The target was a DUF2835 domain-containing protein from Verrucomicrobiota.

Target sequence: MPDLILELHLTPDQMLGYYRGAVRTIVARATNGQTVQFPASVLQRHVTADGVHGRFRMEFDASHKFVRLEQLPG

Starting antibody Fv, numbered sequentially along each chain: VH: QVQLKQSGPGLVAPSQSLSITCTVSGFSLTSSAVSWVRQPPGKGLEWLGVIWADGITNYNSALKSRLTISKDNSKSQVFLKMNSLQSEDTARYYCASENPTLYALEYWGQGTSVTVSA VL: DVLMTQSPLSLPVSLGDQASISCRSSQSLLLPDGNTLLEWYLQKPGQSPKLLIYKVSNRLSGVPNRFSGSGSGTDFTLKISRVEAEDLGVYYCFQNLHPPFTFGGGTKLEIK

Modelled complex:
């Protein structure tokens, strides 16, 4: 599976919903049009005071398993 | 005004099931979460579980094998079911709704006194 | 599970005294965005619990300003600057962040 580019804009309140168990997974649409679904824990190291904002690269291995999420510049 | 009104049996035989209904008004169950809390006589508050606006549930770890929380959005009703009751389940059972801006249990039902006796 | 430990269990006071109630969590309640979901409730005899303080330090509308909450991380305090008769009852802290959500054991504020 090729890497996917995500543009994420999650508020602190939306992140609370995920932390508190109100929503099980994050659903986002990659720039290539694919829908991806992943646990909120994937975003944990990227959370700031304003939530999660920016462009991210989601990497997968040859078995289509999640490898990492990396924030991209700008 | 927001109100939570509870109904259900007050006396339950051991090993039987408890069912309590919480009827809400003044808000939609599709926009706010409802929690259940109990208080044994003379003891403190114990959180039992929550049903979120979209129907996801989380339960008290010690009780989750015996608990089911469900709801009917169209009837504005939330249900607590607990199986295999024993004497230590004697308590006052409350439903409480979360204010979605405060993330806190602002509104409480009157409570349902449940006694488990032979 | 997050354990919430309150002290003291019983707090005898005279009217007009300052009261201070401690609550400690077994895990940090601080999120990276600064949110901390720590609440205080008062339960008077024969009544349902009532919310006083949310997010550590914010008073619910209608709660007198003699109530103040403070703390961070794992250590939290509720203070009443001048206790009135209507303040008597059992106080509970509650963490509403990490499922399963948990109450402290309660602190009974009573006249000595």
């Amino acid at each position: 599976m090729p890497d996917l580019i995500l543009e994420l804009h999650l508020t602190p309140d939306q992140m609370l919903g995920y932390y508190r168990g109100a929503v099980r997974t994050i659903v986002a649409r990659a720039t290539n049009g694919q829908t991806v679904q992943f646990p909120a824990s994937v975003l944990q190291r990227h959370v700031t005071a304003d939530g999660v904002h920016g462009r991210f690269r989601m990497e997968f291995d040859a078995s289509h398993k999640f490898v990492r999420l990396e924030q991209l510049p700008g | 005004q927001v109100q939570l009104k509870q109904s259900g049996p007050g006396l339950v035989a051991p090993s039987q099931s408890l069912s309590i209904t919480c009827t809400v008004s003044g808000f939609s169950l599709t926009s706010s979460a409802v929690s259940w809390v109990r208080q044994p006589p003379g003891k403190g508050l114990e959180w039992l579980g929550v049903i979120w606006a979209d129907g996801i549930t989380n339960y008290n770890s010690a009780l989750k094998s015996r608990l089911t929380i469900s709801k009917d959005n169209s009837k504005s009703q939330v249900f607590l079911k607990m199986n295999s009751l024993q004497s230590e389940d004697t308590a006052r059972y409350y439903c409480a709704s979360e204010n979605p801006t405060l993330y806190a249990l602002e509104y409480w039902g009157q409570g349902t006194s449940v006694t488990v006796s032979a | 599970d997050v354990l919430m430990t309150q002290s003291p269990l019983s707090l005898p006071v005279s009217l007009g005294d300052q009261a201070s109630i401690s609550c400690r969590s077994s895990q940090s309640l601080l999120l990276p965005d600064g949110n901390t979901l720590l609440e205080w409730y008062l339960q008077k005899p024969g009544q349902s619990p009532k919310l006083l303080i949310y997010k550590v330090s914010n008073r619910l509308s209608g709660v007198p300003n003699r109530f103040s909450g403070s703390g961070s991380g794992t250590d939290f305090t509720l203070k009443i600057s001048r206790v009135e008769a209507e303040d008597l009852g059992v106080y509970y802290c509650f963490q509403n962040l990490h499922p399963p959500f948990t109450f402290g054991g309660g602190t009974k504020l009573e006249i000595k």

Every structure and binding outcome described here was predicted by computation, and none was measured.

The first design made two mutations in the starting antibody, which served as the reference: heavy W52R and light L31F. Heavy Trp52 had lain against target Arg20, Gly21 and Ala22, and light Leu31 against target Leu16 and Tyr19. Predicted affinity decreased. Although light Phe31 also reached target Met15 and Val47, heavy Arg52 lost the tryptophan's packing and put a positive charge near target Arg20. Repulsion may have outweighed any benefit from the phenylalanine.

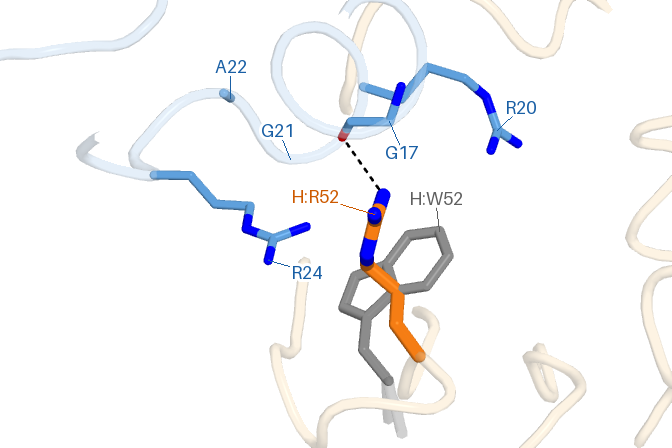
Heavy W52R near target Arg20, Gly21 and Ala22, with the old side chain in gray, the new one in orange and target residues in blue. Throughout, dashed lines are the polar contacts of just the one model drawn; some don't hold up in repeat predictions, and the text doesn't count them.

Heavy I56Q was paired with light P32V. Heavy Ile56 had touched target Val23 and Arg24, while light Pro32 rested on target Val47. This design scored far below the reference. The calculation could not place it reliably on the target, leaving no contacts to explain the drop.

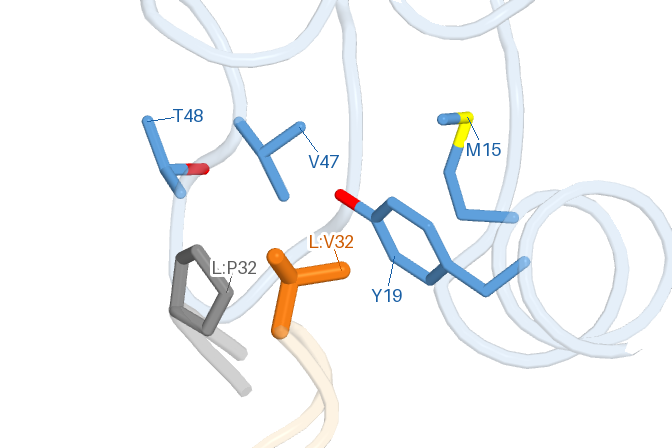
Light P32V, overlaid on the reference pose, with target Met15, Tyr19, Val47 and Thr48.

Next came heavy D54L and light D33S. Heavy Asp54 had only grazed target Ala22, whereas light Asp33 sat against target Pro12 and Ala49. Predicted affinity was essentially unchanged, and the reference stayed. Neither replacement made more than glancing contact, suggesting that these charges were dispensable but that little had been put in their place.

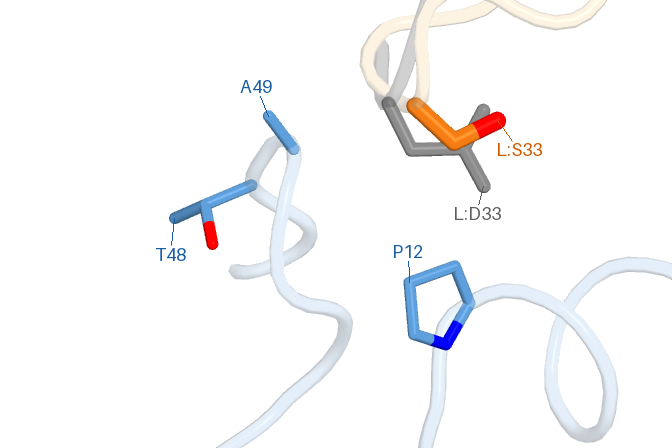
Light D33S beside target Pro12, Thr48 and Ala49.

The same aspartates, by target Ala22 and by target Pro12 and Ala49, were then mutated as heavy D54N and light D33M. Predicted affinity increased, and this became the reference. Heavy Asn54 hydrogen-bonded to the backbone of target Ala22, while light Met33 spread across target Pro12, Met15, Leu16, Tyr19 and Val47. A flexible, nonpolar side chain probably suited that greasy patch better than aspartate or serine, though either mutation could have contributed.

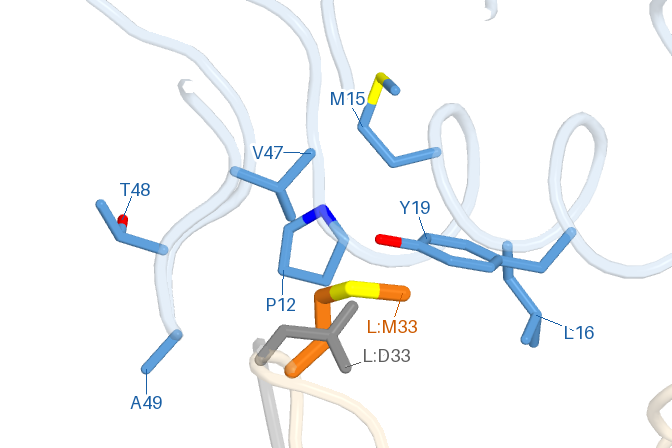
Light D33M among target Pro12, Met15, Leu16, Tyr19 and Val47.

Heavy I56V and light L31W followed. In the new reference, heavy Ile56 only brushed target Gly21, Ala22 and Arg24, and light Leu31 leaned on target Tyr19. The calculation disfavored the pair. Heavy Val56 met target Ala22, and light Trp31 covered target Met15, Leu16 and Tyr19, the very residues that light Met33 let go. The large ring seemed to compete with its neighbor for the same surface.

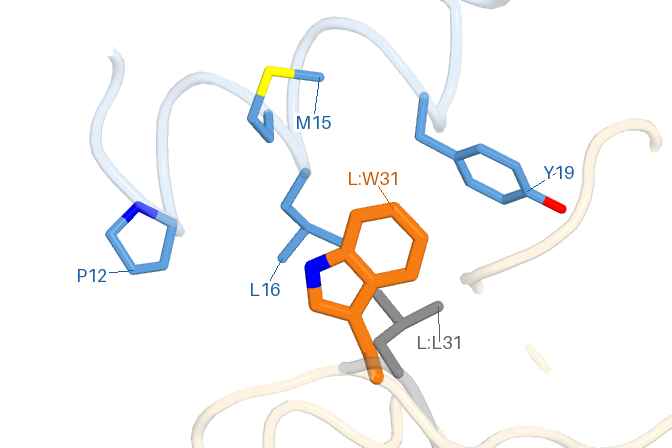
Light L31W with target Pro12, Met15, Leu16 and Tyr19.

Another design combined heavy W52R with light H98G. Heavy Trp52 had covered target Arg20 through Ala22, while light His98 hardly reached target Tyr19. Predicted affinity was lower than the reference's. Heavy Arg52 found a hydrogen bond to the backbone of target Arg20 but again brought like charges together, and heavy Asn58 lost its packing against target Gly21. With light Gly98 still peripheral, the arginine was the likelier cause.

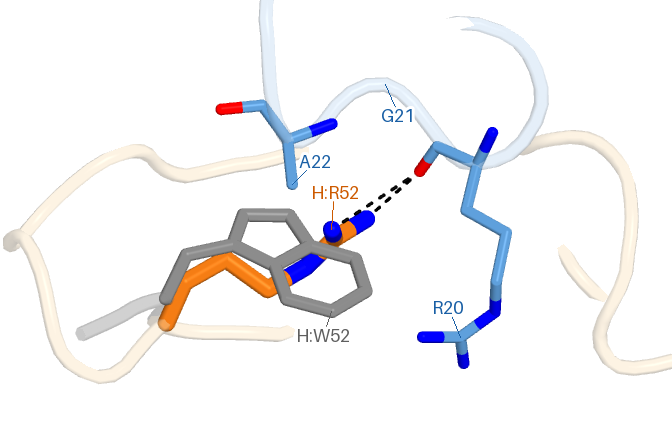
Heavy W52R alongside target Arg20, Gly21 and Ala22.

Light N35Y and L97T changed residues at the fringe: light Asn35 had skimmed target Leu16, and light Leu97 had skimmed target Leu16, Tyr19 and Arg20. The design scored above the reference and replaced it. Light Tyr35 lay against target Pro12 and Leu16 and hydrogen-bonded to target Asp13, while light Thr97 remained marginal. Tyrosine's ring and hydroxyl plausibly matched this mixed nonpolar and acidic surface, although the mutation was not tested alone.

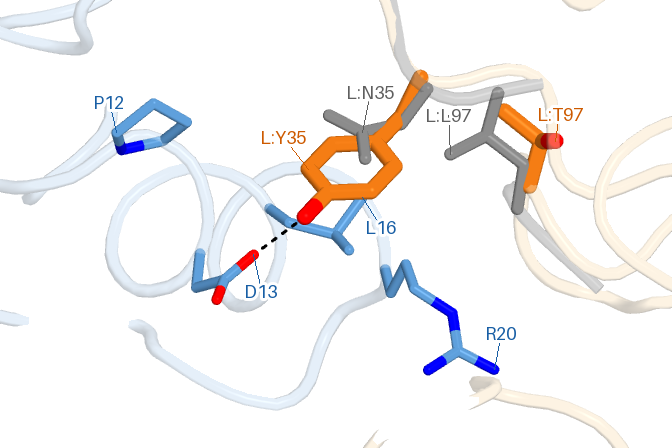
Light N35Y and L97T with target Pro12, Asp13, Leu16 and Arg20.

The light chain's third binding loop then received N96T, H98V and P99V. Light Asn96 had hydrogen-bonded to target Arg20, light Pro99 had packed against that arginine, and light His98 had no consistent contact. Together the mutations were expected to enhance affinity, and all were carried into the reference. Light Thr96 preserved the bonding to target Arg20, and light Val98 settled on target Tyr19. Light Val99 touched target Arg20 and Gly21 and made a backbone-to-backbone hydrogen bond with target Tyr19. Proline lacks a backbone NH, so replacing it may have enabled that bond. Heavy Asn58 and Tyr103 also gained hydrogen bonds to target Gly21 and Arg20, respectively.

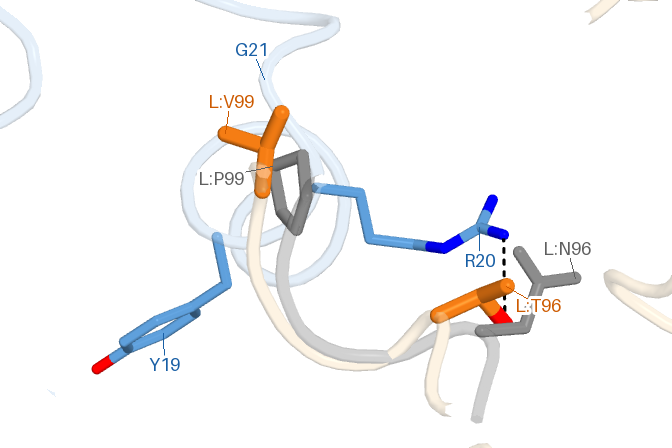
Light P99V and N96T beside target Tyr19, Arg20 and Gly21.

Heavy W52H and light T97W replaced the tryptophan over target Arg20, Gly21 and Ala22 and a threonine that just reached target Tyr19 and Arg20. Predicted affinity decreased sharply. Both new residues hydrogen-bonded to the backbone of target Arg20, and light Trp97 packed against target Tyr19. However, heavy Tyr103, light Leu37 and light Thr96 each lost an interaction with that arginine. The new contacts apparently came at the expense of a more valuable arrangement.

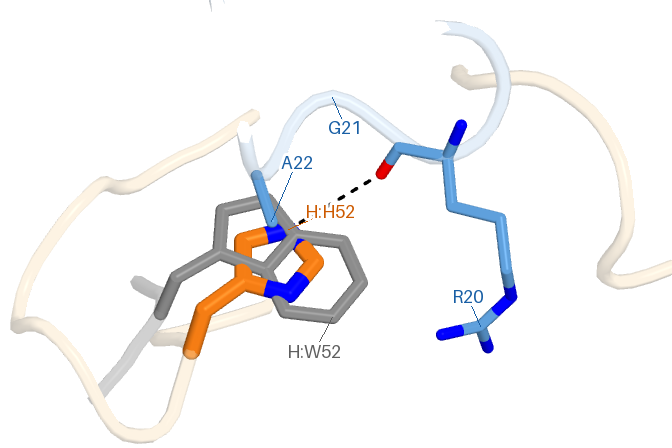
Heavy W52H next to target Arg20, Gly21 and Ala22.

Light L31M and Y35R were tried together. Light Leu31 had contacted target Tyr19, and light Tyr35 had spanned target Pro12, Asp13 and Leu16. The result scored below the reference. Light Met31 stayed on target Tyr19, and light Arg35 formed a salt bridge with target Asp13 but no longer covered target Pro12. Contacts elsewhere with target Leu16, Tyr19 and Arg20 also lapsed, so the charge pair probably could not repay the poorer overall fit.

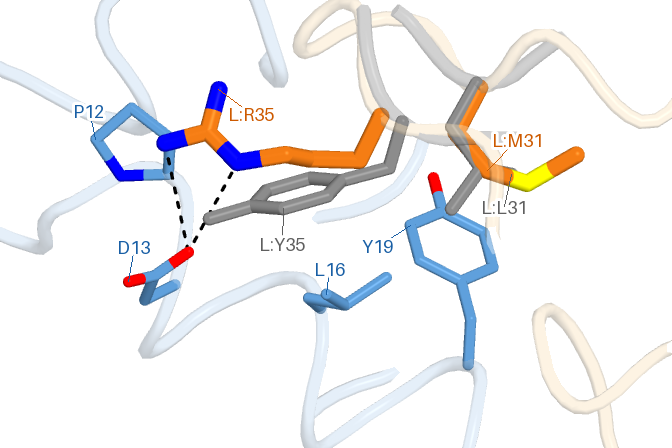
Light Y35R and L31M with target Pro12, Asp13, Leu16 and Tyr19.

The next design carried light M33F, Y35S and V98H. Light Met33 had occupied the nonpolar patch, light Tyr35 its edge by target Asp13, and light Val98 a spot on target Tyr19. These mutations were expected to reduce affinity. Light Phe33 retained the patch and added target Ala49, but light Ser35 made no lasting contact and light His98 only grazed target Tyr19. Those losses offered a readier explanation than the phenylalanine did.

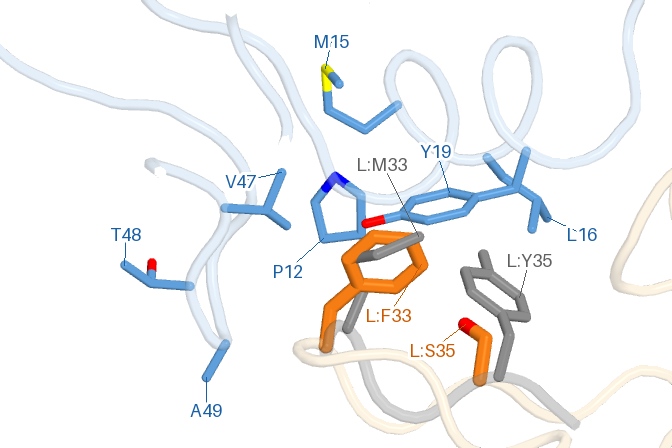
Light M33F and Y35S near target Pro12, Met15, Leu16, Tyr19 and Val47.

Heavy T57K came with light T97D. Heavy Thr57 had bonded through its backbone to target Arg24, and light Thr97 lay at the margin of target Tyr19 and Arg20. Predicted affinity was lower. Both replacements kept those contacts, while light Met33 slipped off target Val47 and light Pro32 gained target Tyr19. Such small shifts did not clearly account for the result.

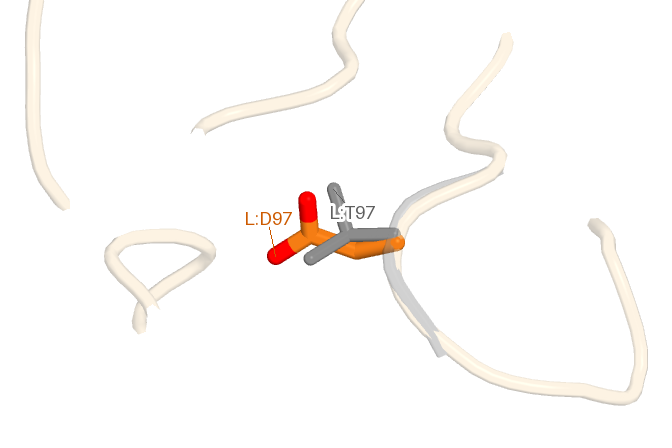
Light T97D, with no target residue near enough to be shown.

Heavy Y103L and light M33D altered residues with broad contacts. Heavy Tyr103 had hydrogen-bonded to target Asp13 and lain against target Leu16 and Arg20, while light Met33 covered the nonpolar patch. The calculation strongly disfavored this design. Heavy Leu103 kept only its backbone bond to target Arg20, and light Asp33 reached just target Pro12 and Ala49. Lost packing on both chains likely contributed.

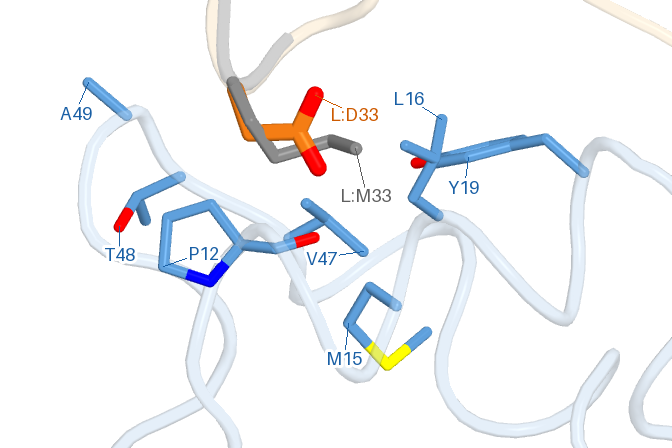
Light M33D with target Pro12, Met15, Leu16, Tyr19, Val47 and Ala49.

Heavy N58I and Y103G were combined with light T97N. Heavy Asn58 had bonded to the backbone of target Gly21, heavy Tyr103 had engaged target Asp13, Leu16 and Arg20, and light Thr97 had scarcely touched the target. Predicted affinity was far lower, and no dependable binding pose emerged. Removing the tyrosine side chain was a plausible cause, but its effect could not be separated from the others.

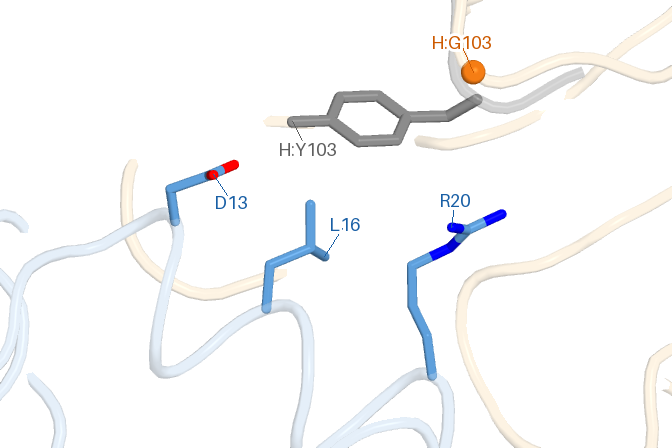
Heavy Y103G, overlaid on the reference pose, with target Asp13, Leu16 and Arg20.

Light L31I, Y35I and F101I put isoleucine at several sites. Light Leu31 had rested on target Tyr19, light Tyr35 on target Pro12, Asp13 and Leu16, and light Phe101 on target Arg20. The combination scored below the reference. Light Ile31 held its contact, but light Ile35 retained only target Leu16, and light Ile101 lost steady touch with the target. Isoleucine seemingly lacked the reach of the aromatic rings.

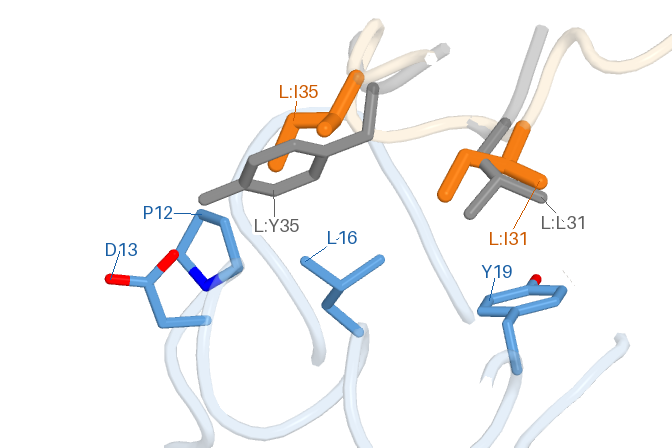
Light Y35I and L31I beside target Pro12, Asp13, Leu16 and Tyr19.

Light M33D was also tried with light T96F, replacing the methionine on the nonpolar patch and a threonine hydrogen-bonded to target Arg20. The pair was expected to reduce affinity greatly. Light Asp33 touched only target Pro12. Light Phe96 packed against target Arg20 and kept the backbone bond, but the side-chain bond vanished and heavy Tyr103 lost its hold on that arginine. Both the uncovered patch and the disturbed arginine site probably mattered.

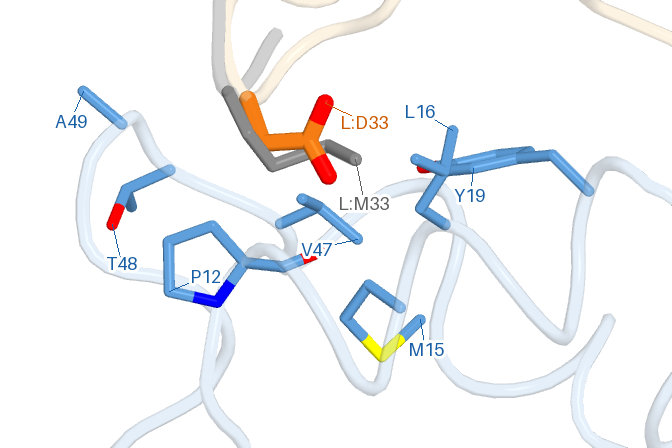
Light M33D near target Pro12, Met15, Leu16, Tyr19 and Val47.

Heavy I56N was joined by light T96N and V98Q. The outgoing residues had contacted target Arg24, Arg20 and Tyr19, respectively. Predicted affinity decreased. Heavy Asn56 gained a hydrogen bond to the backbone of target Ala22, but light Asn96 held target Arg20 only through its own backbone, and light Gln98 merely brushed target Tyr19. Heavy Asn58 and Tyr103 also lost interactions with target Gly21 and Arg20, suggesting a general loosening around this stretch.

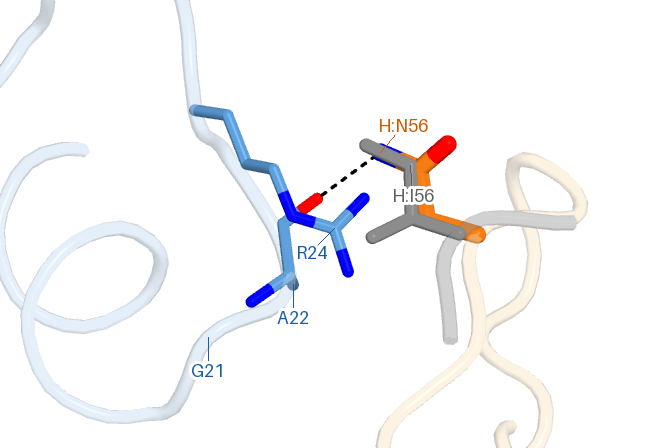
Heavy I56N alongside target Gly21, Ala22 and Arg24.

The best design overall was therefore the eighth, carrying heavy D54N and light D33M, N35Y, N96T, L97T, H98V and P99V. Its predicted affinity was far higher than the starting antibody's, and its interface was modeled with confidence.

Its sequence: VH: QVQLKQSGPGLVAPSQSLSITCTVSGFSLTSSAVSWVRQPPGKGLEWLGVIWANGITNYNSALKSRLTISKDNSKSQVFLKMNSLQSEDTARYYCASENPTLYALEYWGQGTSVTVSA VL: DVLMTQSPLSLPVSLGDQASISCRSSQSLLLPMGYTLLEWYLQKPGQSPKLLIYKVSNRLSGVPNRFSGSGSGTDFTLKISRVEAEDLGVYYCFQTTVVPFTFGGGTKLEIK

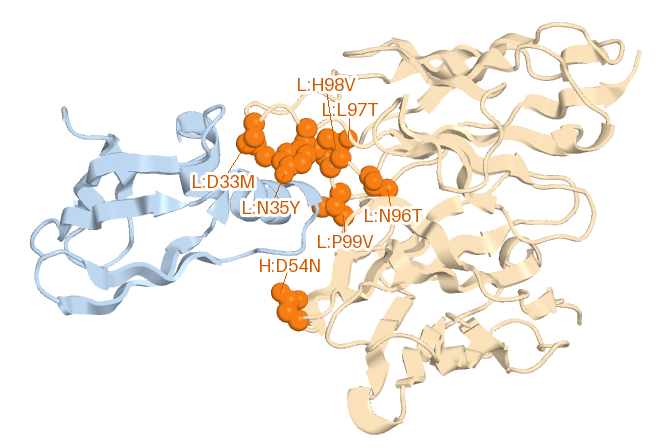
The whole final complex, with the target in pale blue, the binder in pale orange and side chains that differ from the start as orange spheres.

Because mutations always came in groups, the preferences of single positions remained inferences. The predictions favored enclosing target Arg20, with a salt bridge from heavy Glu98, aromatic packing from heavy Trp52, heavy Tyr103 and light Phe101, and a small hydrogen-bonding residue such as light Thr96. They also favored a sizable nonpolar side chain at light 33 for the patch of target Pro12, Met15, Leu16, Tyr19 and Val47, and a tyrosine at light 35 to link that patch with target Asp13. Compact nonpolar residues at light 31, 98 and 99 suited the area around target Tyr19, while asparagines at heavy 54 and 58 bonded to the target backbone at Ala22 and Gly21.

The calculation disfavored designs that put arginine at heavy 52, returned aspartate to light 33, shrank the aromatic residues at the interface, or added bulky rings at light 31, 96 or 97. A new hydrogen bond or salt bridge was generally not enough to raise predicted affinity when it came with lost contacts around target Arg20 or on the nonpolar patch.